Client: The target is a CtsR family transcriptional regulator from Clostridia.

Target sequence: MIGDHHSEGNEEVKSISDRIEEAILGLIEEQDGSCQIVRNVMAAEMRVTPSQITYVLSTRFTYEQGFLVESRRGGSGFVRIKRIPYSDVTEYLMQLVRSMPDSLTQHDVYILVSGMKNDEIVSERIARIFFSVLSDRSLFRLANPLRDEVRSDIFKTILTSLAAQGGAL

Starting binder: DLSERLRRRIERYRKNRGKPVSYAELIELFADLFEELIEEVEDGGDDDEIDEAIQEFLDLQQELLDELEEERRRRRRQ

The predicted pose of the binder on its target:
Amino acid sequence: MIGDHHSEGNEEVKSISDRIEEAILGLIEEQDGSCQIVRNVMAAEMRVTPSQITYVLSTRFTYEQGFLVESRRGGSGFVRIKRIPYSDVTEYLMQLVRSMPDSLTQHDVYILVSGMKNDEIVSERIARIFFSVLSDRSLFRLANPLRDEVRSDIFKTILTSLAAQGGAL
Amino acid sequence: DLSERLRRRIERYRKNRGKPVSYAELIELFADLFEELIEEVEDGGDDDEIDEAIQEFLDLQQELLDELEEERRRRRRQ
Repeated sequence: MIGDHHSEGNEEVKSISDRIEEAILGLIEEQDGSCQIVRNVMAAEMRVTPSQITYVLSTRFTYEQGFLVESRRGGSGFVRIKRIPYSDVTEYLMQLVRSMPDSLTQHDVYILVSGMKNDEIVSERIARIFFSVLSDRSLFRLANPLRDEVRSDIFKTILTSLAAQGGAL
Repeated sequence: DLSERLRRRIERYRKNRGKPVSYAELIELFADLFEELIEEVEDGGDDDEIDEAIQEFLDLQQELLDELEEERRRRRRQ
């Protein structure tokens, strides 16, 4: 032992993914529950590839783990990561399911999804998917009352599945 | 890509059942496909890729809605 760095006993070697995750979590804490990164810049700073950052985002910062990840159009590699502010997303979603009527209009979906967005349960991009998929335009092949009944059944089923992914019940 | 992944999922589901799907099974398939679309958005594709994936999903949704309406009509004739 030369003693250059002294007490260098049994240190655990962190994976590249662990280092990236820790860096992102630190930024989120510093910025009160969210952060913005540029993948190419972060990759250069950490001496990793942008693909390694994308992999960490897709596997360790998922909706199931309590995070919303948004990328912006424009090609900058800009990514926003937010911690979902509810401590029990599963209970939030199951409350919606339990209270949801068996028939939903397009406007009913607009109100419910806008509330989920305002509560930061879903991102703007995910909210747009709900609006598109459950719209009168997308369901036009079904006539009422079936259209509104199908809209409710699909929405309940999606929310129930998301609740199961978001944590233990 | 997303369209091919969704088409494979639909084909696998039908093959495993070996018959026209029920109303409940169609609703579950819609939810499964929606979850795959959410995963594509979370994987950080650019906006053009995501818009295209949404459109491909909506195209497949129309096919499933046709099956749902046909299944409901068959049930009512009984």

Consultant: All structures here, and all verdicts on whether an edit strengthens, weakens or maintains binding, are computed rather than measured.

Client: What happens with Ile50 to Lys and Phe57 to Gln in the binder?

Consultant: Predicted affinity is much lower, so the starting design remains the parent. Both edits are in helix 3. Lys50 brings a positive charge near target Arg125, which Ile50 only grazed, and Gln57 gives up most of the ring's packing on target Val133. Either repulsion or lost hydrophobic contact could be responsible.

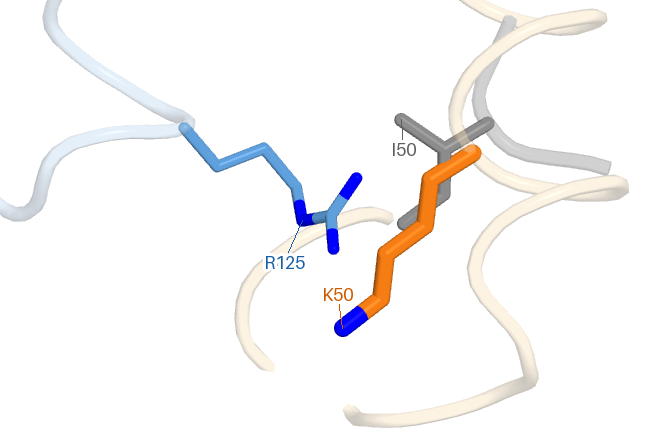
Ile50 to Lys near target Arg125, with the old side chain gray, the new one orange and the target blue. In every panel, a dashed line is a polar contact in that particular model; the text follows the consensus of the predictions, so the two can differ.

Client: And Glu28 to Gln, Ile38 to Val and Gly45 to Asp?

Consultant: This design ranks higher and becomes the parent. In helix 2, Gln28 just brushes target Thr157, as Glu did, while the smaller Val38 keeps target Ile126 but loses Leu162. Loop residue 45 drops its backbone hydrogen bond to target Arg125. Binder Glu42 now packs against target Ile126, but the contacts don't clearly explain the gain.

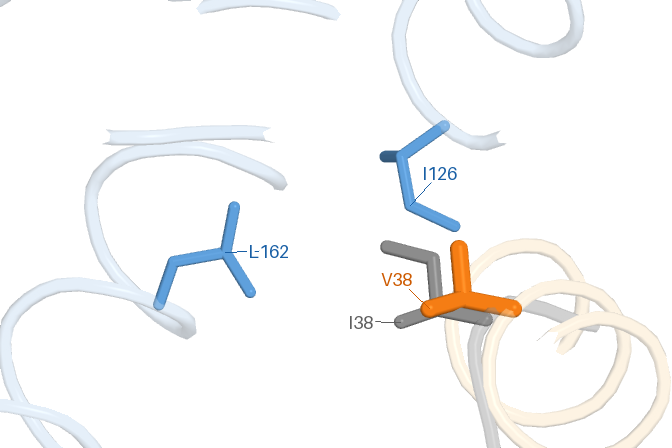
Ile38 to Val, with target Ile126 and Leu162.

Client: What about Gln28 to Tyr with Phe57 to Ile?

Consultant: The pair comes out far behind in the prediction. Tyr28 settles against target Thr157, but Ile57 has no lasting contact, and binder Phe34 and Leu58 both lose target Val133. The large ring at 57 may help hold that hydrophobic cluster together.

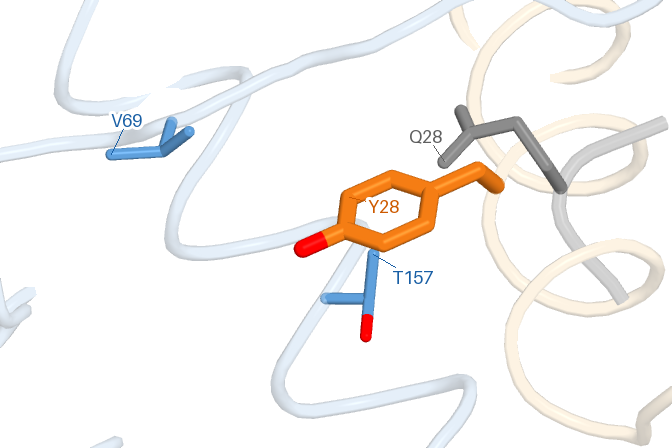
Gln28 to Tyr near target Val69 and Thr157, with the old binder overlaid on the new pose.

Client: How do Phe30 to Tyr and Leu68 to Glu fare?

Consultant: The design is much less likely to bind, by the model. Tyr30, in helix 2, keeps target Ile154, adds Val133 and Leu139, and hydrogen-bonds to the Ser138 backbone. Glu68, in helix 3, trades a faint touch on target Val150 for a salt bridge with Arg141. However, the binder shifts, and its Tyr23 loses target Val150 and Asp153. The new polar bonds may come at the expense of the original fit.

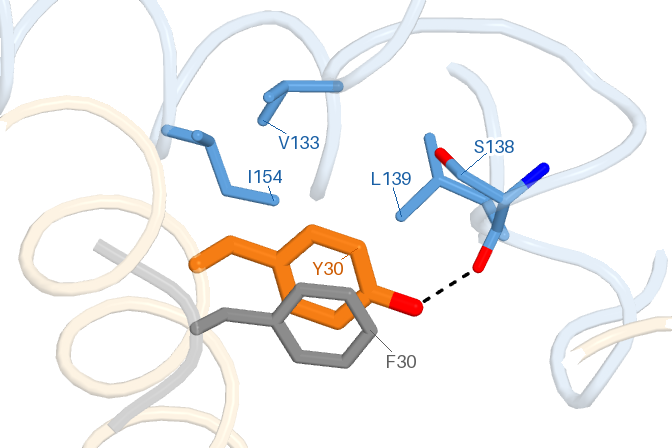
Phe30 to Tyr among target Val133, Ser138, Leu139 and Ile154.

Client: Suppose we take Arg17 to His and Ile27 to Leu?

Consultant: Predicted affinity is higher, and this becomes the parent. Arg17, in helix 1, had no stable partner, whereas His17 hydrogen-bonds to the backbone of target Ser71 and rests against target Arg72 and Arg73. Leu27 covers target Asp153, Ile154 and Thr157, just as Ile did. The binder's own Arg72 also gains a salt bridge to target Asp153. The added foothold for helix 1 may help, though neither edit is tested alone.

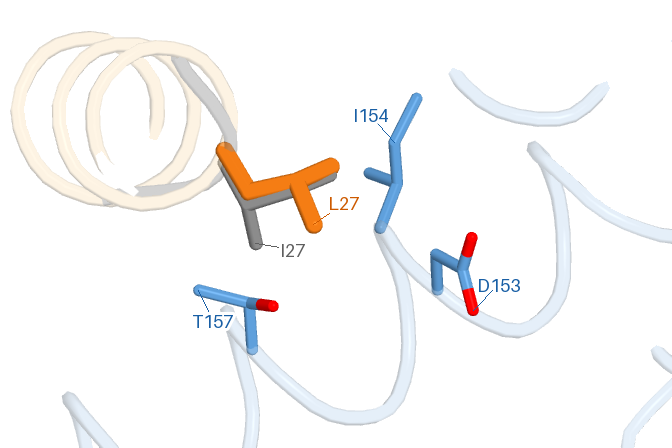
Ile27 to Leu beside target Asp153, Ile154 and Thr157, with the old binder overlaid on the new pose.

Client: What of Ala31 to Gln, Phe34 to Met and Asp45 to Trp?

Consultant: That ranks far lower, with no reliable placement of the binder. In the parent's helix 2, Ala31 fits against target Thr157 and Ile158, and Phe34 nestles among target Ile129, Phe130, Val133 and Ile158. Asp45 only skims target Arg125. Crowding at 31 or losing the ring at 34 are plausible causes.

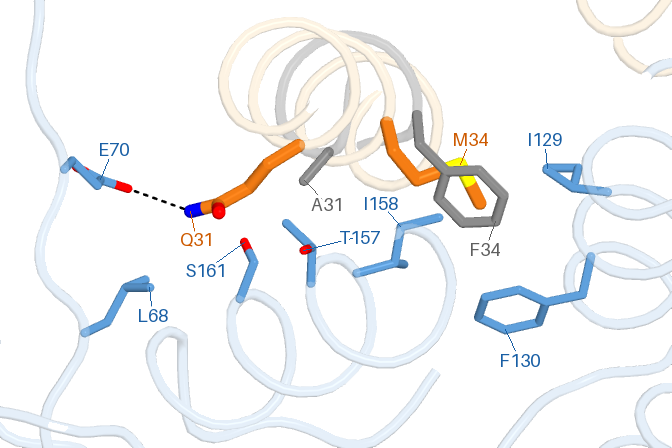
Phe34 to Met and Ala31 to Gln near target Ile129, Phe130, Thr157 and Ile158.

Client: And Gln28 to Tyr, Glu35 to Met and Glu69 to Phe?

Consultant: Together they are expected to hurt. Met35 lies along target Ile158, Ser161, Leu162 and Gln165, but cannot replace the glutamate's hydrogen bonds to Ser161 and Gln165. Tyr28 swaps target Glu70 for Thr157 and a hydrogen bond to the Val69 backbone. Phe69 touches target Leu142 and Leu146, as Glu did. The extra hydrophobic surface apparently fails to offset what is lost.

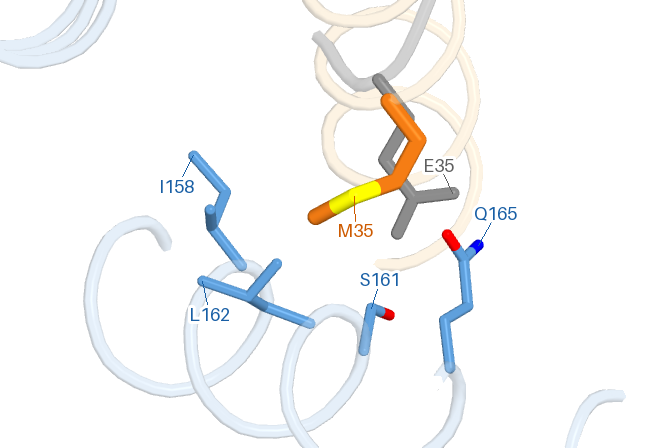
Glu35 to Met, with target Ile158, Ser161, Leu162 and Gln165.

Client: Where do Leu37 to Thr, Ile50 to Val and Gln61 to Glu land?

Consultant: Behind the parent in the prediction. The shorter Thr37 hardly reaches target Ile129, which Leu packed against. Val50 keeps target Arg125 and adds Arg128. Glu61, in helix 3, exchanges a hydrogen bond to the target's Val133 backbone for one to Ser138, and lies against Val133, Leu139 and Ile154. Placing a charge among those hydrophobic side chains may be costly, as may the thinner packing at 37.

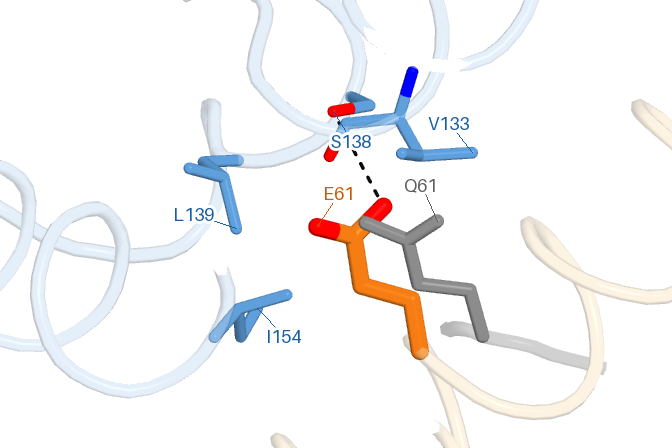
Gln61 to Glu among target Val133, Ser138, Leu139 and Ile154.

Client: How about Tyr23 to Asn, Glu35 to Leu and Asp45 to Arg?

Consultant: Predicted affinity is lower. Asn23, in helix 2, loses the tyrosine's packing and hydrogen bond with target Asp153. Leu35 touches target Ser161 and Leu162 but, like Met, forfeits the hydrogen bonds. Residue 45 still only grazes target Arg125. The missing polar anchors are a likely explanation.

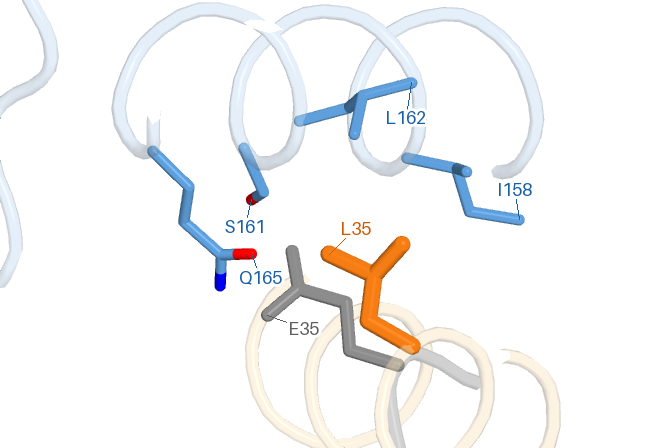
Glu35 to Leu, with target Ile158, Ser161, Leu162 and Gln165.

Client: What do His17 to Tyr and Phe30 to Leu do?

Consultant: They make the design less likely to bind, by the model. Tyr17 loses the hydrogen bond to target Ser71 and only skims target Arg72, Arg73 and Phe78. Leu30 keeps target Ile154 but no longer reaches Val133. Looser packing at either site could account for it.

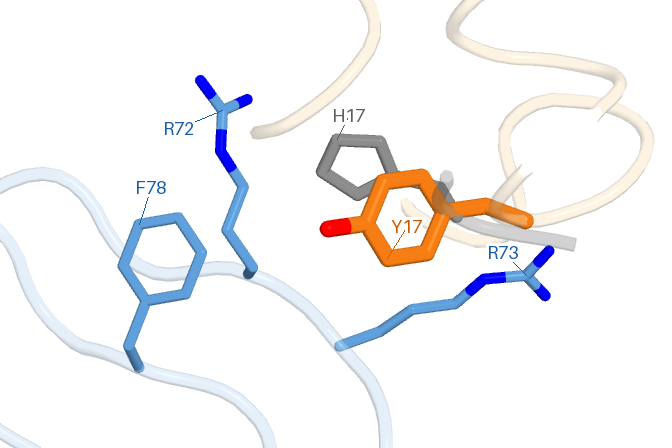
His17 to Tyr near target Arg72, Arg73 and Phe78, with the old binder overlaid on the new pose.

Client: And Ala31 to Ile, Phe34 to Thr and Val41 to Leu?

Consultant: They come out far behind in the prediction, and the binder finds no dependable position, so new contacts can't be read. Thr is probably too small for the pocket Phe34 filled, while Ile31 may crowd target Thr157 and Ile158. Leu41 also enlarges a residue that sat against target Arg125 and Ile129.

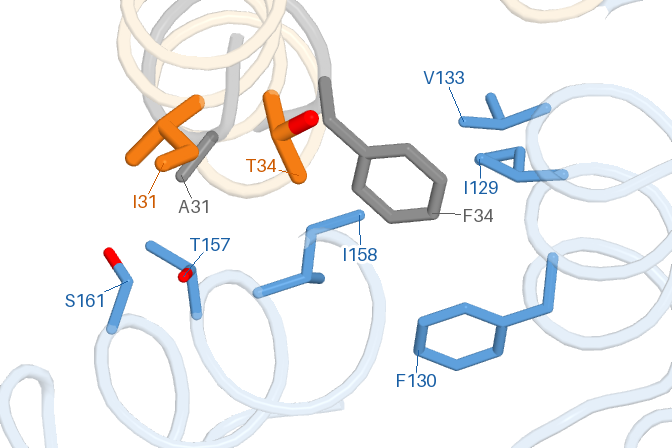
Phe34 to Thr and Ala31 to Ile near target Ile129, Phe130, Val133, Thr157 and Ile158.

Client: What about Phe34 to Leu, Ile54 to Leu and Arg72 to His?

Consultant: Predicted affinity is far lower. Leu34 retains target Phe130, Val133 and Ile158 but misses Ile129. In helix 3, Leu54 also leaves target Ile129, moving to Ser132. His72 keeps target Leu146 but loses the salt bridges to Glu149 and Asp153. Uncovering Ile129 may matter, since even hydrophobic replacements differ in shape and reach.

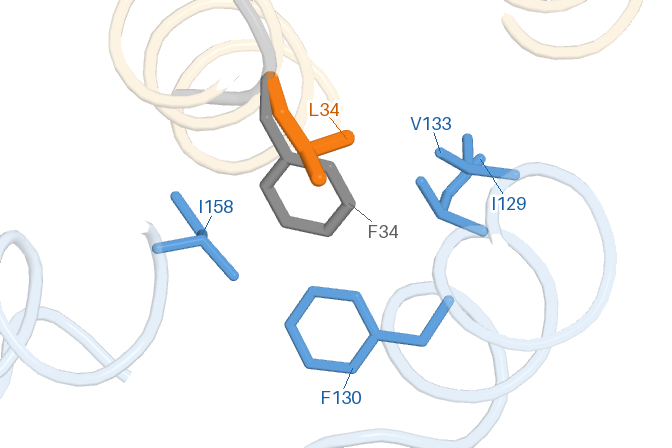
Phe34 to Leu, with target Ile129, Phe130, Val133 and Ile158.

Client: And Pro20 to Gly with Arg72 to Leu?

Consultant: That ranks about level, and the parent stays. Loop residue 20 has no persistent target contact either way. Leu72 still packs against target Leu146 without the bridges to Glu149 and Asp153. Those bridges therefore look dispensable, which points suspicion in the previous design toward positions 34 and 54.

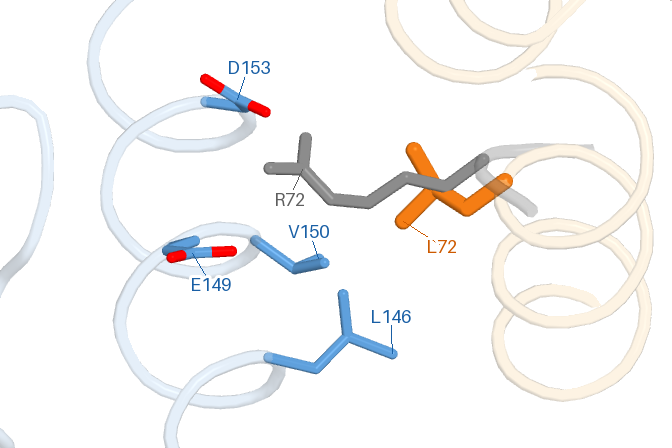
Arg72 to Leu near target Leu146, Glu149, Val150 and Asp153.

Client: How do Asn16 to Tyr, Tyr23 to Leu and Leu65 to Arg turn out?

Consultant: They are expected to hurt badly, and the binder's placement becomes uncertain. In the parent, Asn16 rests on target Arg72, Tyr23 hydrogen-bonds to target Asp153, and Leu65, in helix 3, packs against target Leu139 and Leu142. Leu23 cannot make that bond, and Arg65 would bring a charge to a greasy patch.

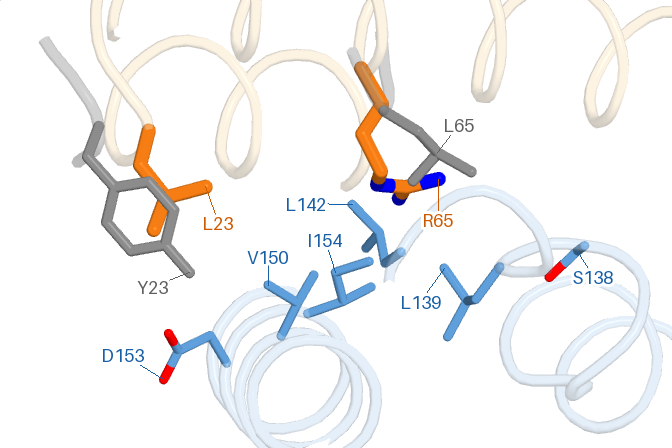
Leu65 to Arg and Tyr23 to Leu near target Leu139, Leu142, Val150 and Asp153.

Client: What about Asn16 to Asp and Glu42 to Val?

Consultant: The design ranks lower. Asp16 loses the contact with target Arg72, despite their opposite charges. Val42 only brushes target Arg125 and Ile126, whereas the longer glutamate packed against Ile126. Reach may count for more than hydrophobicity at 42.

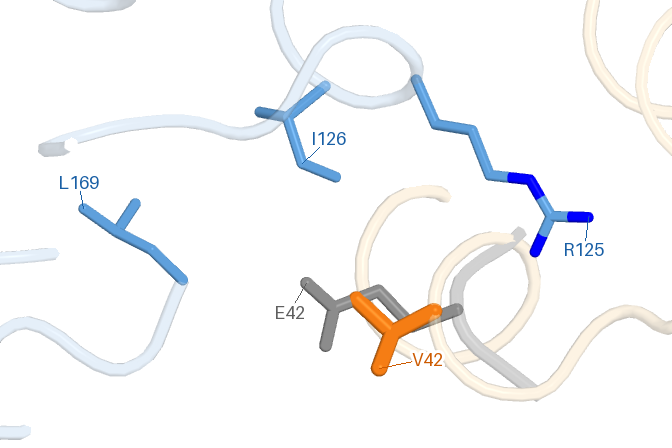
Glu42 to Val, with target Arg125, Ile126 and Leu169.

Client: And Asp51 to Met, Ile54 to Asp and Arg72 to Asn?

Consultant: It is far less likely to bind, by the model. Met51 loses the salt bridge to target Arg128, and Asp54 abandons target Ile129. Binder Phe30 and Phe34 also lose target Val133. Asn72 keeps only target Leu146, but so did Leu72 without apparent cost, making the other edits likelier causes.

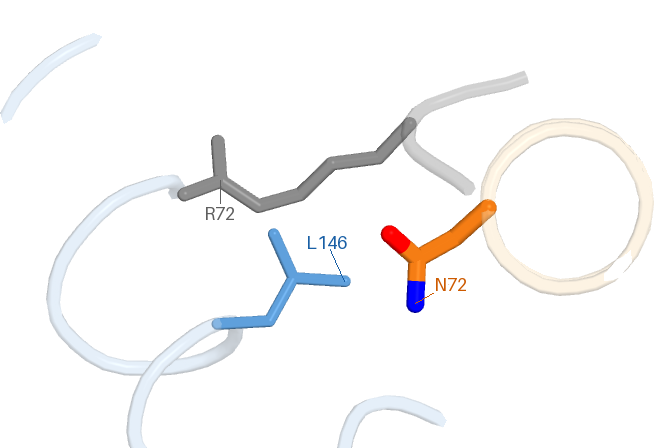
Arg72 to Asn beside target Leu146, with the old binder overlaid on the new pose.

Client: What comes of Pro20 to Gly and Arg77 to Ala?

Consultant: Predicted affinity is essentially unchanged, so the edits are not kept. Neither the loop position nor residue 77, at the end of helix 3, holds onto the target before or after, which probably explains the tolerance.

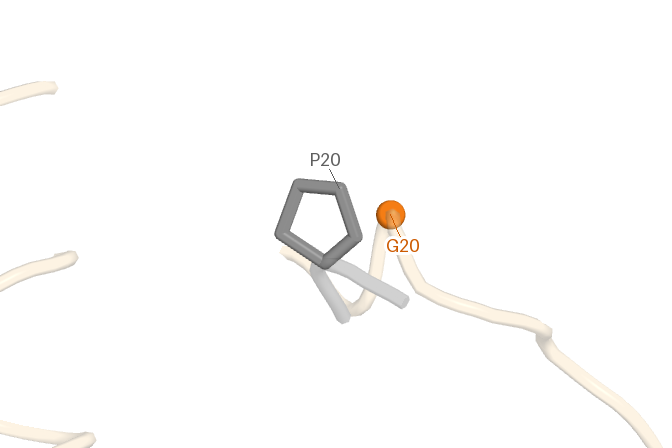
Pro20 to Gly, with the old binder overlaid on the new pose and no target residue close enough to draw.

Client: And Asn16 to Glu, His17 to Phe and Ile50 to Asp?

Consultant: They come out about even in the prediction, and the parent stays. Glu16 only grazes target Arg72, while Phe17 packs against it but loses Arg73 and the Ser71 hydrogen bond. Asp50 turns packing on target Arg125 into a salt bridge. That gain may offset the losses, or the helix 1 contacts may simply be flexible requirements.

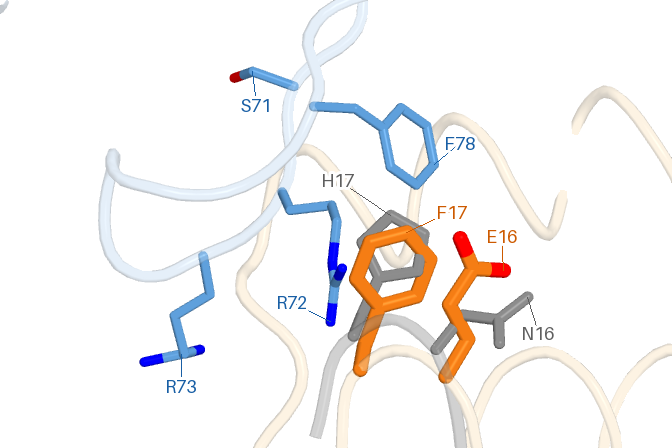
His17 to Phe and Asn16 to Glu near target Ser71, Arg72, Arg73 and Phe78.

Client: Which design is best overall?

Consultant: The one carrying Arg17 to His, Ile27 to Leu, Glu28 to Gln, Ile38 to Val and Gly45 to Asp. It ranks far higher than the start, with a confidently predicted interface.

Final binder: DLSERLRRRIERYRKNHGKPVSYAELLQLFADLFEELVEEVEDGDDDDEIDEAIQEFLDLQQELLDELEEERRRRRRQ

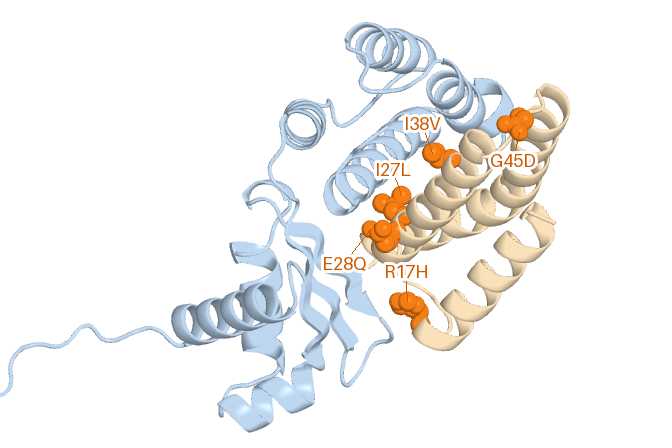
The final complex, with the target pale blue, the binder pale orange and side chains that differ from the start as orange spheres.

Client: So what does this target want from a binder?

Consultant: The predictions favor a closely fitted hydrophobic core, though edits came in groups, so single-position preferences are inferences. Binder Phe30, Phe34 and Phe57 gather around target Val133, with Phe34 also reaching Ile129, Phe130 and Ile158. Binder Leu37, Val41 and Ile54 cover target Ile129, Leu27 and a small Ala31 meet target Thr157, and Leu65 covers target Leu139 and Leu142.

Around that core, they favor polar partners: binder Tyr23 for target Asp153, Glu35 for target Ser161 and Gln165, and Asp51 for target Arg128. Binder His17 suits the target's Ser71 to Arg73 stretch, though its hydrogen bond seems optional. Binder positions 20, 72 and 77 look tolerant.

They argue against replacing the core phenylalanines, enlarging Ala31, making Glu35 hydrophobic, pushing charges into hydrophobic patches, or putting a positive charge at binder position 50, beside target Arg125.